# Antibody Fv substitutions against a bacterial DUF3846 domain-containing protein

Target, a DUF3846 domain-containing protein: MKVIYIEGNDSEPVVKDIKGDLAELQSLVGGYIQVIYYHDVAIVCNEDGKFLELKPNRLIIDRDRNLYDIICGPMLVTSQIEDGSLTEEQIEKWKYVFS

Starting Fv, numbered sequentially along each chain: VH: EVKLEESGGGLVQPGGSMKLSCAASGFFAFLLNFDWVRQSPEKGLEWVAEIKSKQDNYATNYAESVKGRFTISRDDSRSVVYLQMNNLKPEDTGIYYCTGLRLRYWGQGTTLTVSS VL: DIVLTQSPASLAVSLGQRATISCRASESVDEGGRKYMNWFQQKAGQPPKFLIYAASFLQSGVPARFSGSGSGTDFSLIIHPVEEDDTAVYFCQQSYSDSKTFGGGTKLEIK

Folding the sequences together gives this model.
């Protein structure tokens, strides 16, 4: 499955082709996952990223310009489609949004 | 997003059996751990059972009040979670919620009534 | 099982004021600084909604007027300023043990 990986705040979004099983997702984010639904994507990150004081990576803003969440540590951007694979259109959009 | 929809509730006599279903749809549903939580006026919210994902070999945990009577299971190919309930008692009466990802996602619930 | 005792059972708070809800666990739910206490909101006719995890961290989309604190056996949910939309029952829930237990609930009304 094609996903976007963002290691940290200073990192550019990178397209990765991954297997997408739970073990791989947890390895990439460094712990148990949480899933944050946002527009047409699902953001995967460390469930305890804030407790572990992982560095802030990206801010997530809702449609009213209010803070929706802060993502700490490495994160993945995946599709909300059943297999989670991003389309080429989603890759272009979300690489731009998170650049 | 994950959608959870419970079904199979109804009226059953003490000592009877019932099987609840939870249709899980949306992204990553098959990767989630699922729990059943029930609610009644007398006992409030009560956790019932957990089933973990394939990565954790579908391991299960049960509340002491239901051990030996209830069985949680899942069919990832159909995206359904089940709760088989045997030897039902009046105290099992309540609304049964299907939940996912450590209680973060909830269905609307299905009502079980155990009464003569 | 870890028993959670909430207080008060109900409270009425004026619009814009502070609501404080307490939860006491029968044994510590704090290990290595990780506090295995969560908070839920339930409005009439709806399933519970996840609000706070690890005692003090807001679930995505939960407004900043909700906050949580505590450690060991004693935990609090604070709502400030209270809004009309906050009329609900609030539950604490521990995830320290395999048998995840809930508090008895606290009904919040806006007077």
């Amino acid at each position: 499955m094609k996903v976007i990986y963002i290691e940290g705040n200073d990192s550019e979004p990178v397209v990765k082709d991954i297997k997408g099983d739970l073990a791989e997702l947890q390895s990439l984010v460094g712990g148990y996952i949480q899933v944050i639904y946002y527009h047409d994507v699902a953001i995967v990150c460390n469930e305890d990223g804030k407790f572990l004081e992982l560095k802030p990576n990206r801010l997530i803003i809702d449609r009213d310009r209010n803070l929706y969440d802060i993502i700490c540590g490495p994160m993945l951007v995946t599709s909300q489609i059943e297999d989670g694979s991003l389309t080429e259109e989603q890759i272009e959009k979300w690489k731009y949004v998170f650049s | 997003e994950v959608k959870l929809e419970e079904s199979g509730g109804g009226l059953v006599q003490p000592g009877g059996s019932m099987k609840l279903s939870c249709a899980a749809s949306g992204f990553f549903a098959f990767l989630l751990n699922f729990d059943w939580v029930r609610q009644s006026p007398e006992k409030g919210l009560e956790w019932v059972a957990e089933i973990k994902s394939k990565q954790d070999n579908y391991a299960t945990n049960y509340a002491e009040s239901v051990k030996g009577r209830f069985t949680i299971s899942r069919d990832d190919s159909r995206s359904v979670v089940y709760l088989q309930m045997n030897n039902l008692k009046p105290e099992d009466t309540g609304i049964y919620y299907c939940t996912g990802l450590r209680l973060r996602y909830w269905g609307q619930g299905t009502t079980l009534t155990v009464s003569s | 099982d870890i028993v959670l005792t909430q207080s008060p059972a109900s409270l009425a708070v004026s619009l814009g004021q502070r609501a404080t809800i307490s939860c006491r666990a029968s044994e510590s739910v704090d290990e290595g600084g990780r506090k295995y206490m969560n908070w839920f909101q339930q409005k009439a006719g709806q399933p519970p909604k996840f609000l706070i995890y690890a005692a003090s961290f807001l679930q995505s989309g939960v407004p900043a007027r909700f906050s949580g604190s505590g450690s060991g056996t004693d935990f609090s949910l604070i709502i400030h300023p209270v809004e009309e939309d906050d009329t609900a029952v609030y539950f604490c829930q521990q995830s320290y043990s395999d048998s995840k237990t809930f508090g008895g609930g606290t009904k919040l009304e806006i007077k």

All structures and effects reported here come from computational predictions of the interface, not from measurement.

## CDR-H1, CDR-H3 and the VL contacts

The first mutant combined VH F27Q + VL S60N. In CDR-H1, F27 had packed against target D83 and G84; in CDR-L2, S60 had touched target Y68 and hydrogen-bonded to D69. Predicted binding was weaker. Q27 contacted target Y37 and A42, while N60 hydrogen-bonded to Y68 instead. Either the lost nonpolar packing or the switched bond may have been responsible.

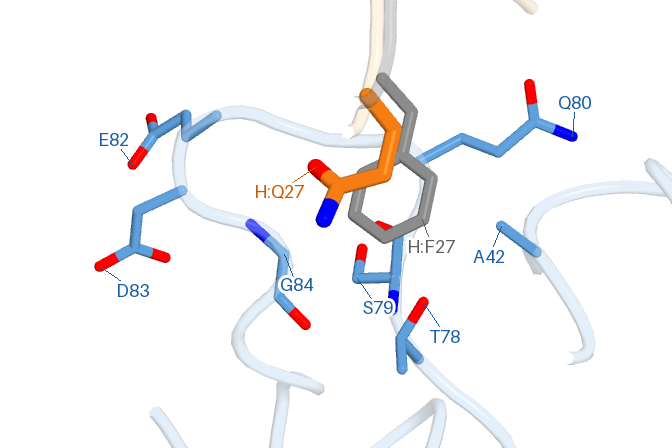
VH F27Q near target A42, D83 and G84, with the old side chain gray, the new one orange and target residues blue. Throughout, dashed lines are the polar contacts of just the one model drawn; the description keeps to bonds found in a majority of the models.

VH F30R replaced a CDR-H1 residue with no steady target contact. Predicted affinity rose, and this mutant became the template. R30 also lacked steady contacts, although VH F28 traded target T78 for Y37. The contacts did not explain the gain.

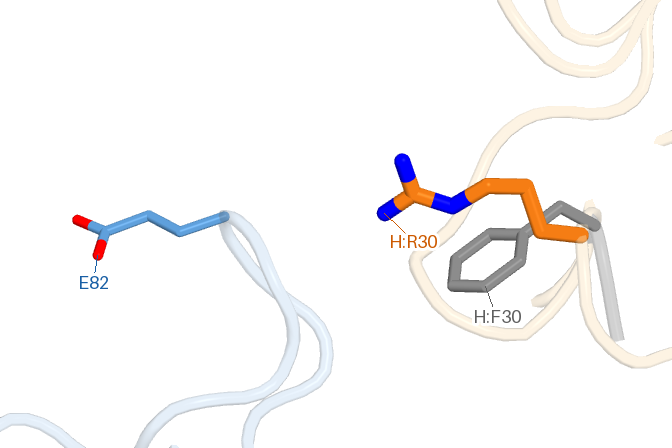
VH F30R with target E82.

VH R102W removed a CDR-H3 arginine that formed a salt bridge with target E47 and hydrogen-bonded to the I33 backbone. It was predicted to destabilize the complex severely. The Fv could not be placed reliably, perhaps because a bulky, neutral indole cannot pair with the carboxylate.

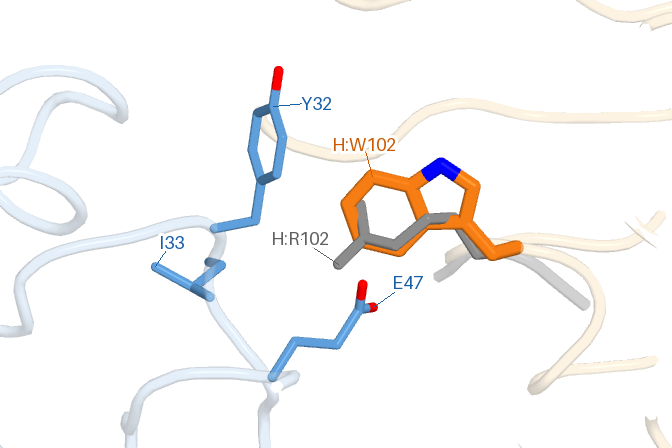
VH R102W with target Y32, I33 and E47.

VL F57V altered the CDR-L2 ring that lay against target K50 and F51. Predicted affinity fell sharply. No dependable binding geometry emerged; valine was probably too short to cover this helical patch.

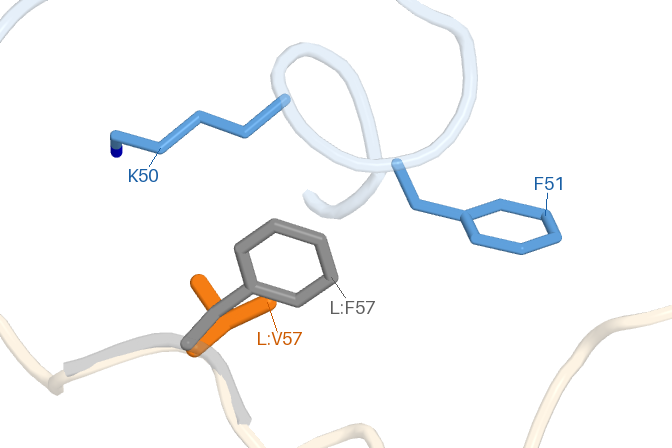
VL F57V with target K50 and F51.

VL G32W + Y53Q changed two peripheral residues: G32 in CDR-L1 grazed target F51, and framework Y53 brushed target Q34, E47 and K50. The pair was predicted to be highly damaging. W32 still only grazed F51. Q53 hydrogen-bonded to target D48 and the E47 backbone, but VH contacts with target V35 and Y37 were lost, suggesting a shifted fit.

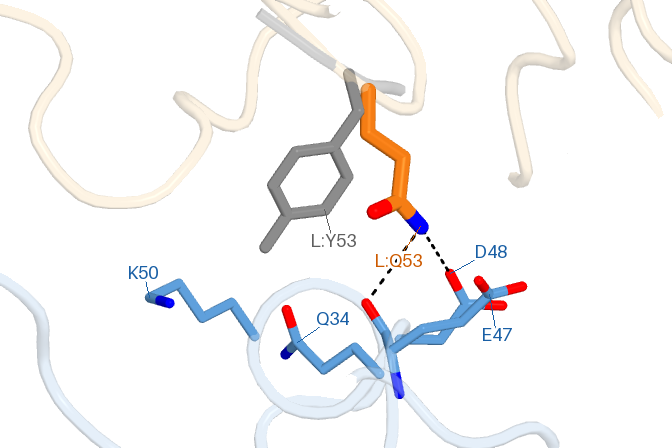
VL Y53Q with target Q34, E47, D48 and K50.

VL F57L revisited the ring on target K50 and F51. Predicted binding was reduced, though less than with valine. Leucine retained both contacts, while VH F28 lost target Y37. A broad aromatic face apparently suited this patch better than either aliphatic side chain.

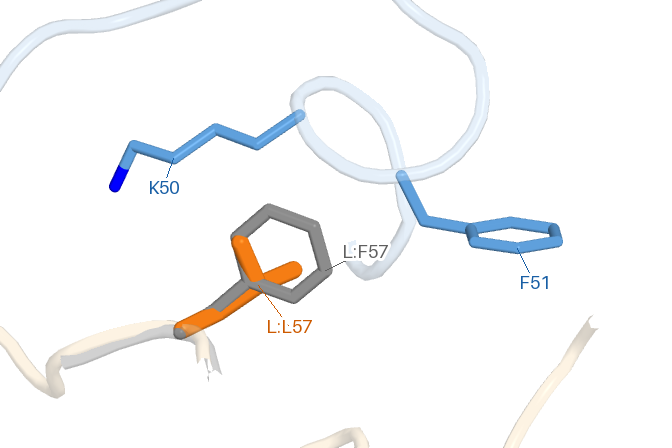
VL F57L with target K50 and F51.

## The VH loops around target L22 and V35

VH Q55S shortened a CDR-H2 residue that packed on target L22 and A23 and hydrogen-bonded to the A23 backbone. Predicted binding weakened. Serine retained only L22, possibly covering it less well than a longer side chain.

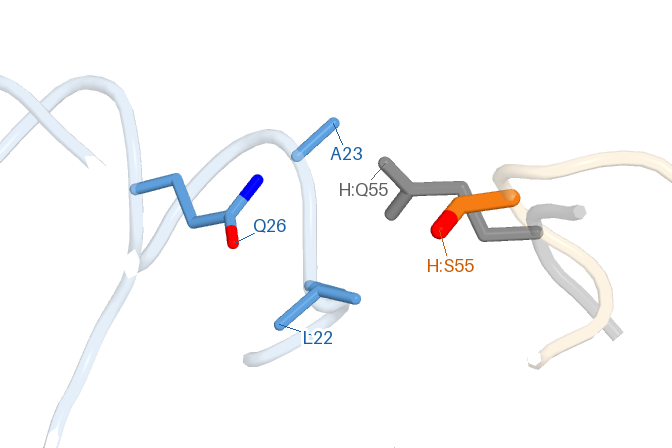
VH Q55S with target L22, A23 and Q26.

VH Q55E + L101E changed that glutamine along with a CDR-H3 leucine resting on target V35. The pair was predicted to be tolerated, and the template was kept. E55 touched only target L22, and E101 hydrogen-bonded to the V35 backbone. That bond may have offset other losses, including the VH R102 bond to target I33 and the VH R104 salt bridge with target E47.

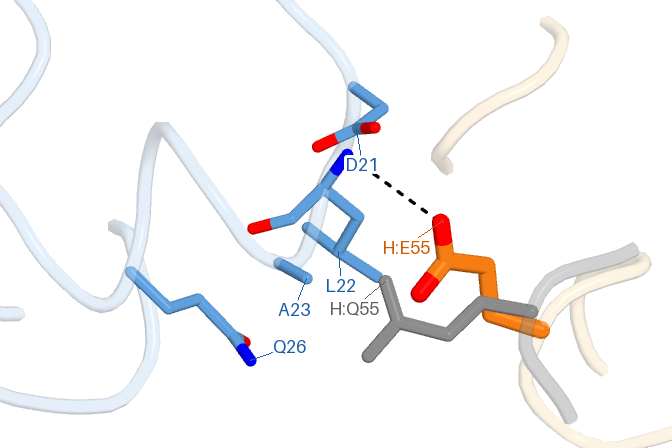
VH Q55E with target D21, L22, A23 and Q26.

Next came VH L31F + L32F + L101E. In CDR-H1, L31 had only skimmed target G20, L22 and L25, and L32 had no steady partner; L101 lay on target V35. The combination was predicted to stabilize the complex and became the template. F31 packed on target D21, L22 and L25, F32 lightly touched V35 and Y37, and E101 bonded to the V35 backbone. Larger rings plausibly filled this mostly nonpolar surface, outweighing lost bonds to target A23 and I33, although no substitution was isolated.

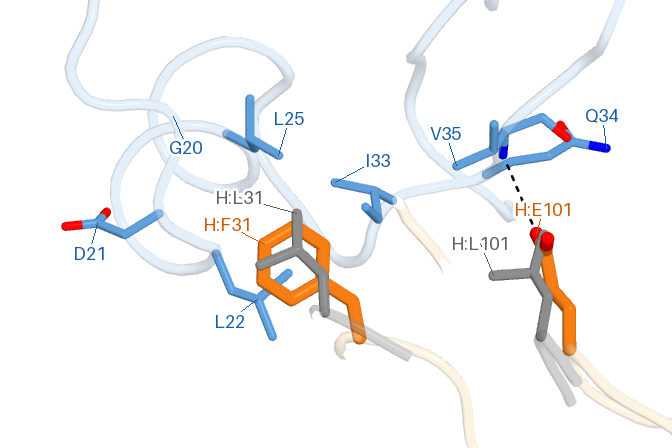
VH L31F and L101E with target D21, L22, L25 and V35.

In VH F27I + Q55E, the outgoing phenylalanine contacted target M1, E82, D83 and G84, and the glutamine touched L22. Predicted binding improved, and both substitutions entered the template. I27 packed on target Y37, Q80 and G84 and hydrogen-bonded to Y37 through its backbone; E55 stayed on L22. VH F28 gained target M1 and L25 while leaving A42, and VH F32 settled onto target V35. The smaller residue at VH 27 may have let the loop seat more closely, but E55 could also have contributed.

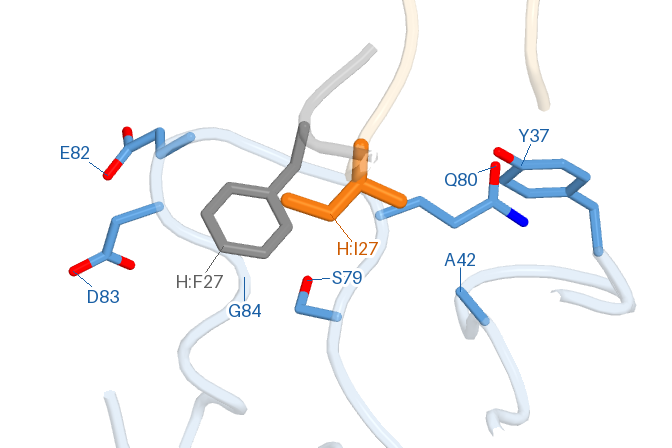
VH F27I with target Y37, Q80 and G84.

## The hydrophobic surface and the acidic edge

VH F31Y + VL R34L altered the ring on target D21, L22 and L25, together with a CDR-L1 arginine that packed on target F51 and formed a salt bridge with D48. Predicted binding was much weaker. Y31 hydrogen-bonded to the target L22 backbone but left D21, and L34 retained only F51. Loss of the charge pair was a likely contributor.

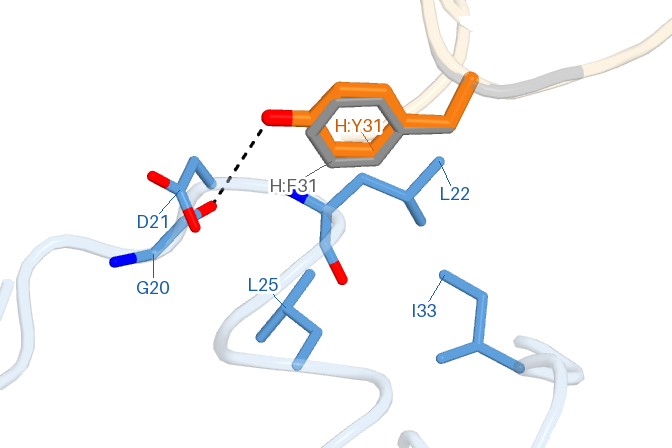
VH F31Y with target D21, L22 and L25.

VH F28V + VL R34M replaced the CDR-H1 ring nestled among target M1, L25, V35, V44 and T78, and the arginine paired with target D48. A steep fall in predicted affinity followed. The binding arrangement was too uncertain to assign contacts. Presumably valine underfilled the hydrophobic site, methionine missed the charge pairing, or both.

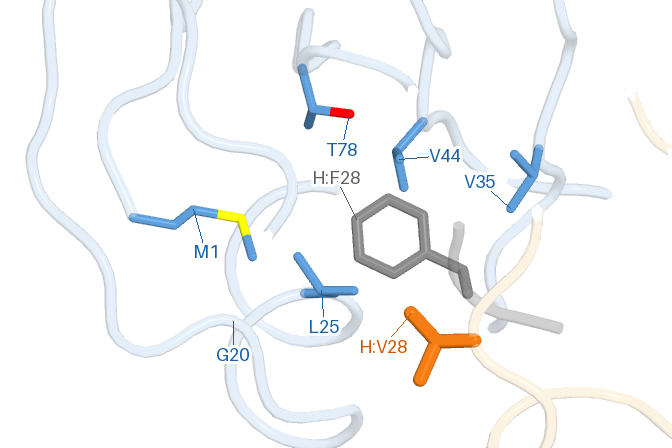
VH F28V laid onto the template's pose, with target M1, L25, V35, V44 and T78.

VH R102K exchanged the arginine whose remaining interaction was the salt bridge with target E47. Predicted binding was essentially unchanged, and arginine was retained. Lysine preserved the bridge, although VH F32 lost target V35. Positive charge therefore seemed more important here than the guanidinium group itself.

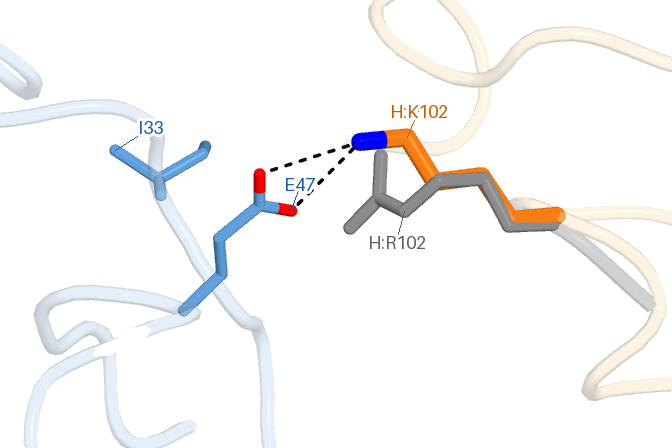
VH R102K with target I33 and E47.

VH I27F + F28Y + E55D changed the isoleucine on target Y37, Q80 and G84, the ring in the hydrophobic site, and the glutamate on target L22. The combination was predicted to destabilize the complex strongly. F27 contacted a broader patch and D55 kept L22, but Y28 retained only target V35 and V44, and VH F32 lost target V35 and Y37. The added hydroxyl or the bulkier neighbor may have unseated CDR-H1.

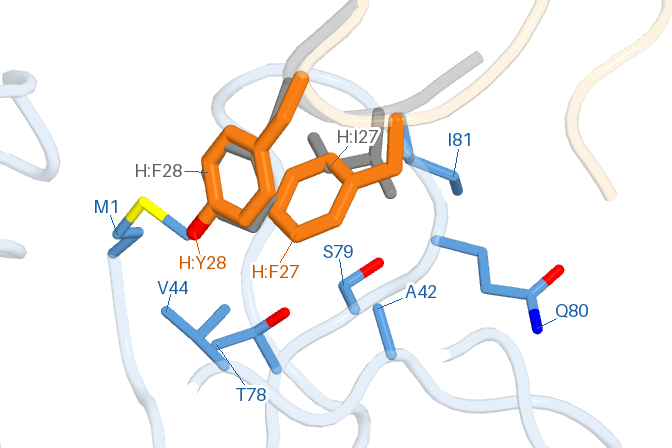
VH I27F and F28Y with target M1, A42, V44, T78 and Q80.

VH E55D + E101Y + VL G33T involved residues that respectively touched target L22, bonded to the V35 backbone and grazed F51. Predicted affinity fell. D55 kept L22, Y101 kept the bond and added packing on V35, and T33 packed on F51. VL R34 also gained a salt bridge with target E47, so the contacts offered no clear explanation.

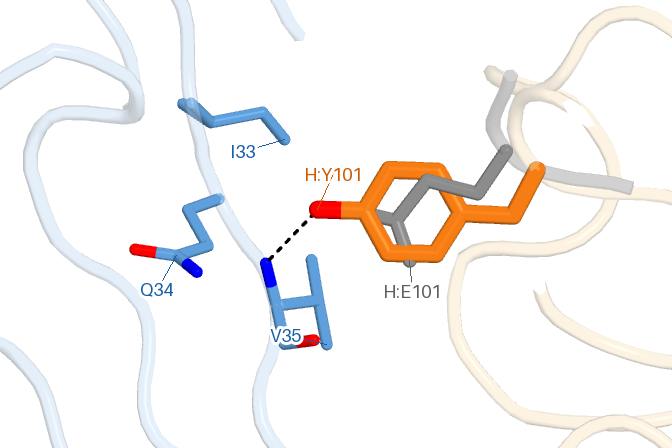
VH E101Y with target I33, Q34 and V35.

VH I27F + F31L + E101L reverted the residues that respectively contacted target Y37, Q80 and G84, covered D21, L22 and L25, and bonded to V35. This was predicted to be very damaging. F27 returned to target M1, D83 and G84, L31 reached only L22, and L101 packed on V35 without the bond. VH F28 and F32 also lost hydrophobic partners. Restored polar contacts from VH R102 and R104 apparently could not compensate.

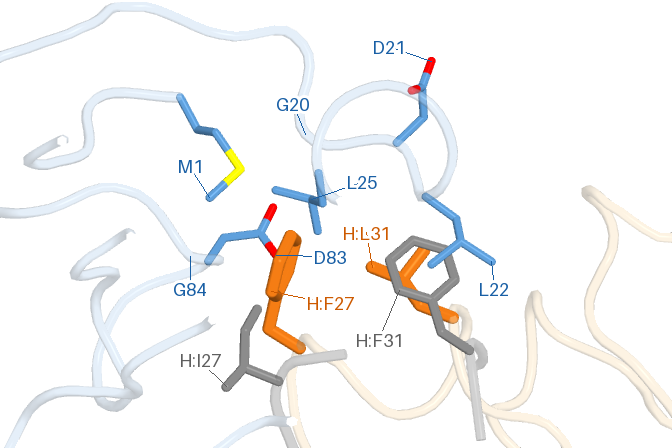
VH I27F and F31L with target M1, L22, L25, D83 and G84.

VL R34V alone replaced the arginine on target D48 and F51. Predicted binding was greatly reduced. Valine kept F51 but lost D48, and VH E101 lost its bond to target V35. Every mutant lacking this arginine fared much worse, consistent with an important salt bridge.

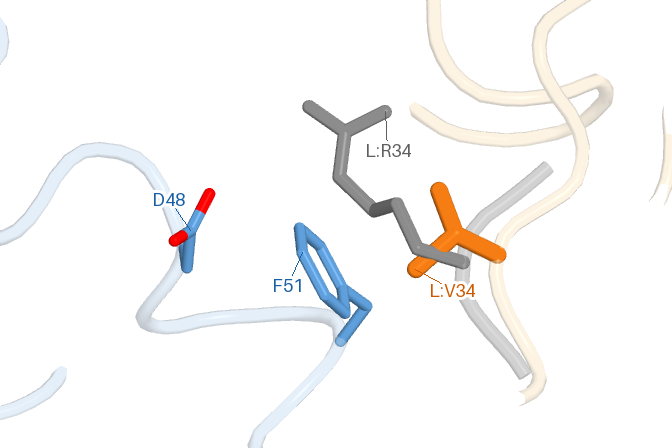
VL R34V with target D48 and F51.

## The resulting interface

The best design carried VH F27I + F30R + L31F + L32F + Q55E + L101E, with VL unchanged. Its interface was modelled with confidence, and its predicted binding was far stronger than that of the starting Fv.

Final sequences: VH: EVKLEESGGGLVQPGGSMKLSCAASGIFARFFNFDWVRQSPEKGLEWVAEIKSKEDNYATNYAESVKGRFTISRDDSRSVVYLQMNNLKPEDTGIYYCTGERLRYWGQGTTLTVSS VL: DIVLTQSPASLAVSLGQRATISCRASESVDEGGRKYMNWFQQKAGQPPKFLIYAASFLQSGVPARFSGSGSGTDFSLIIHPVEEDDTAVYFCQQSYSDSKTFGGGTKLEIK

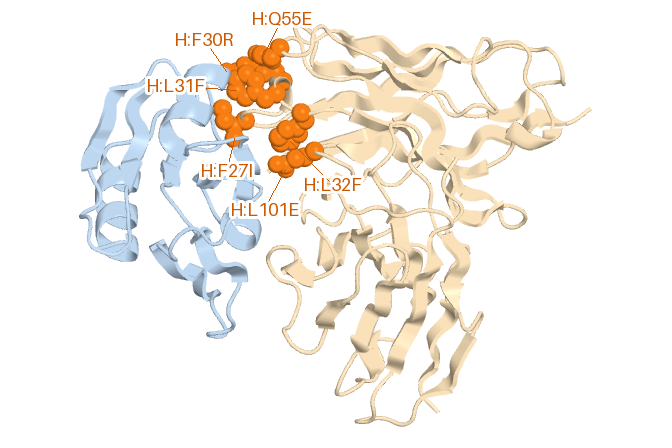
The final complex, with the target pale blue, the Fv pale orange and side chains differing from the start as orange spheres.

The predictions favored a hydrophobic CDR-H1, with phenylalanines at VH 28, 31 and 32 covering target M1, L22, L25, V35, Y37 and V44, and isoleucine alongside at VH 27. Glutamate at VH 101 and the unvaried VH Y105 bonded to the target V35 backbone. These preferences came from combined substitutions and were less certain individually, as was that for glutamate at VH 55.

Single substitutions gave clearer support for arginine at VL 34 against target D48, arginine or lysine at VH 102 against target E47, and phenylalanine at VL 57 against target K50 and F51. Arginine was also favored at VH 30, without an evident partner. The predictions argued against neutralizing either salt-bridge residue, shrinking the contacting rings at VH 28, VH 31 or VL 57, and shortening VH 55. Additional hydrogen bonds did not reliably make up for lost packing or charge pairing.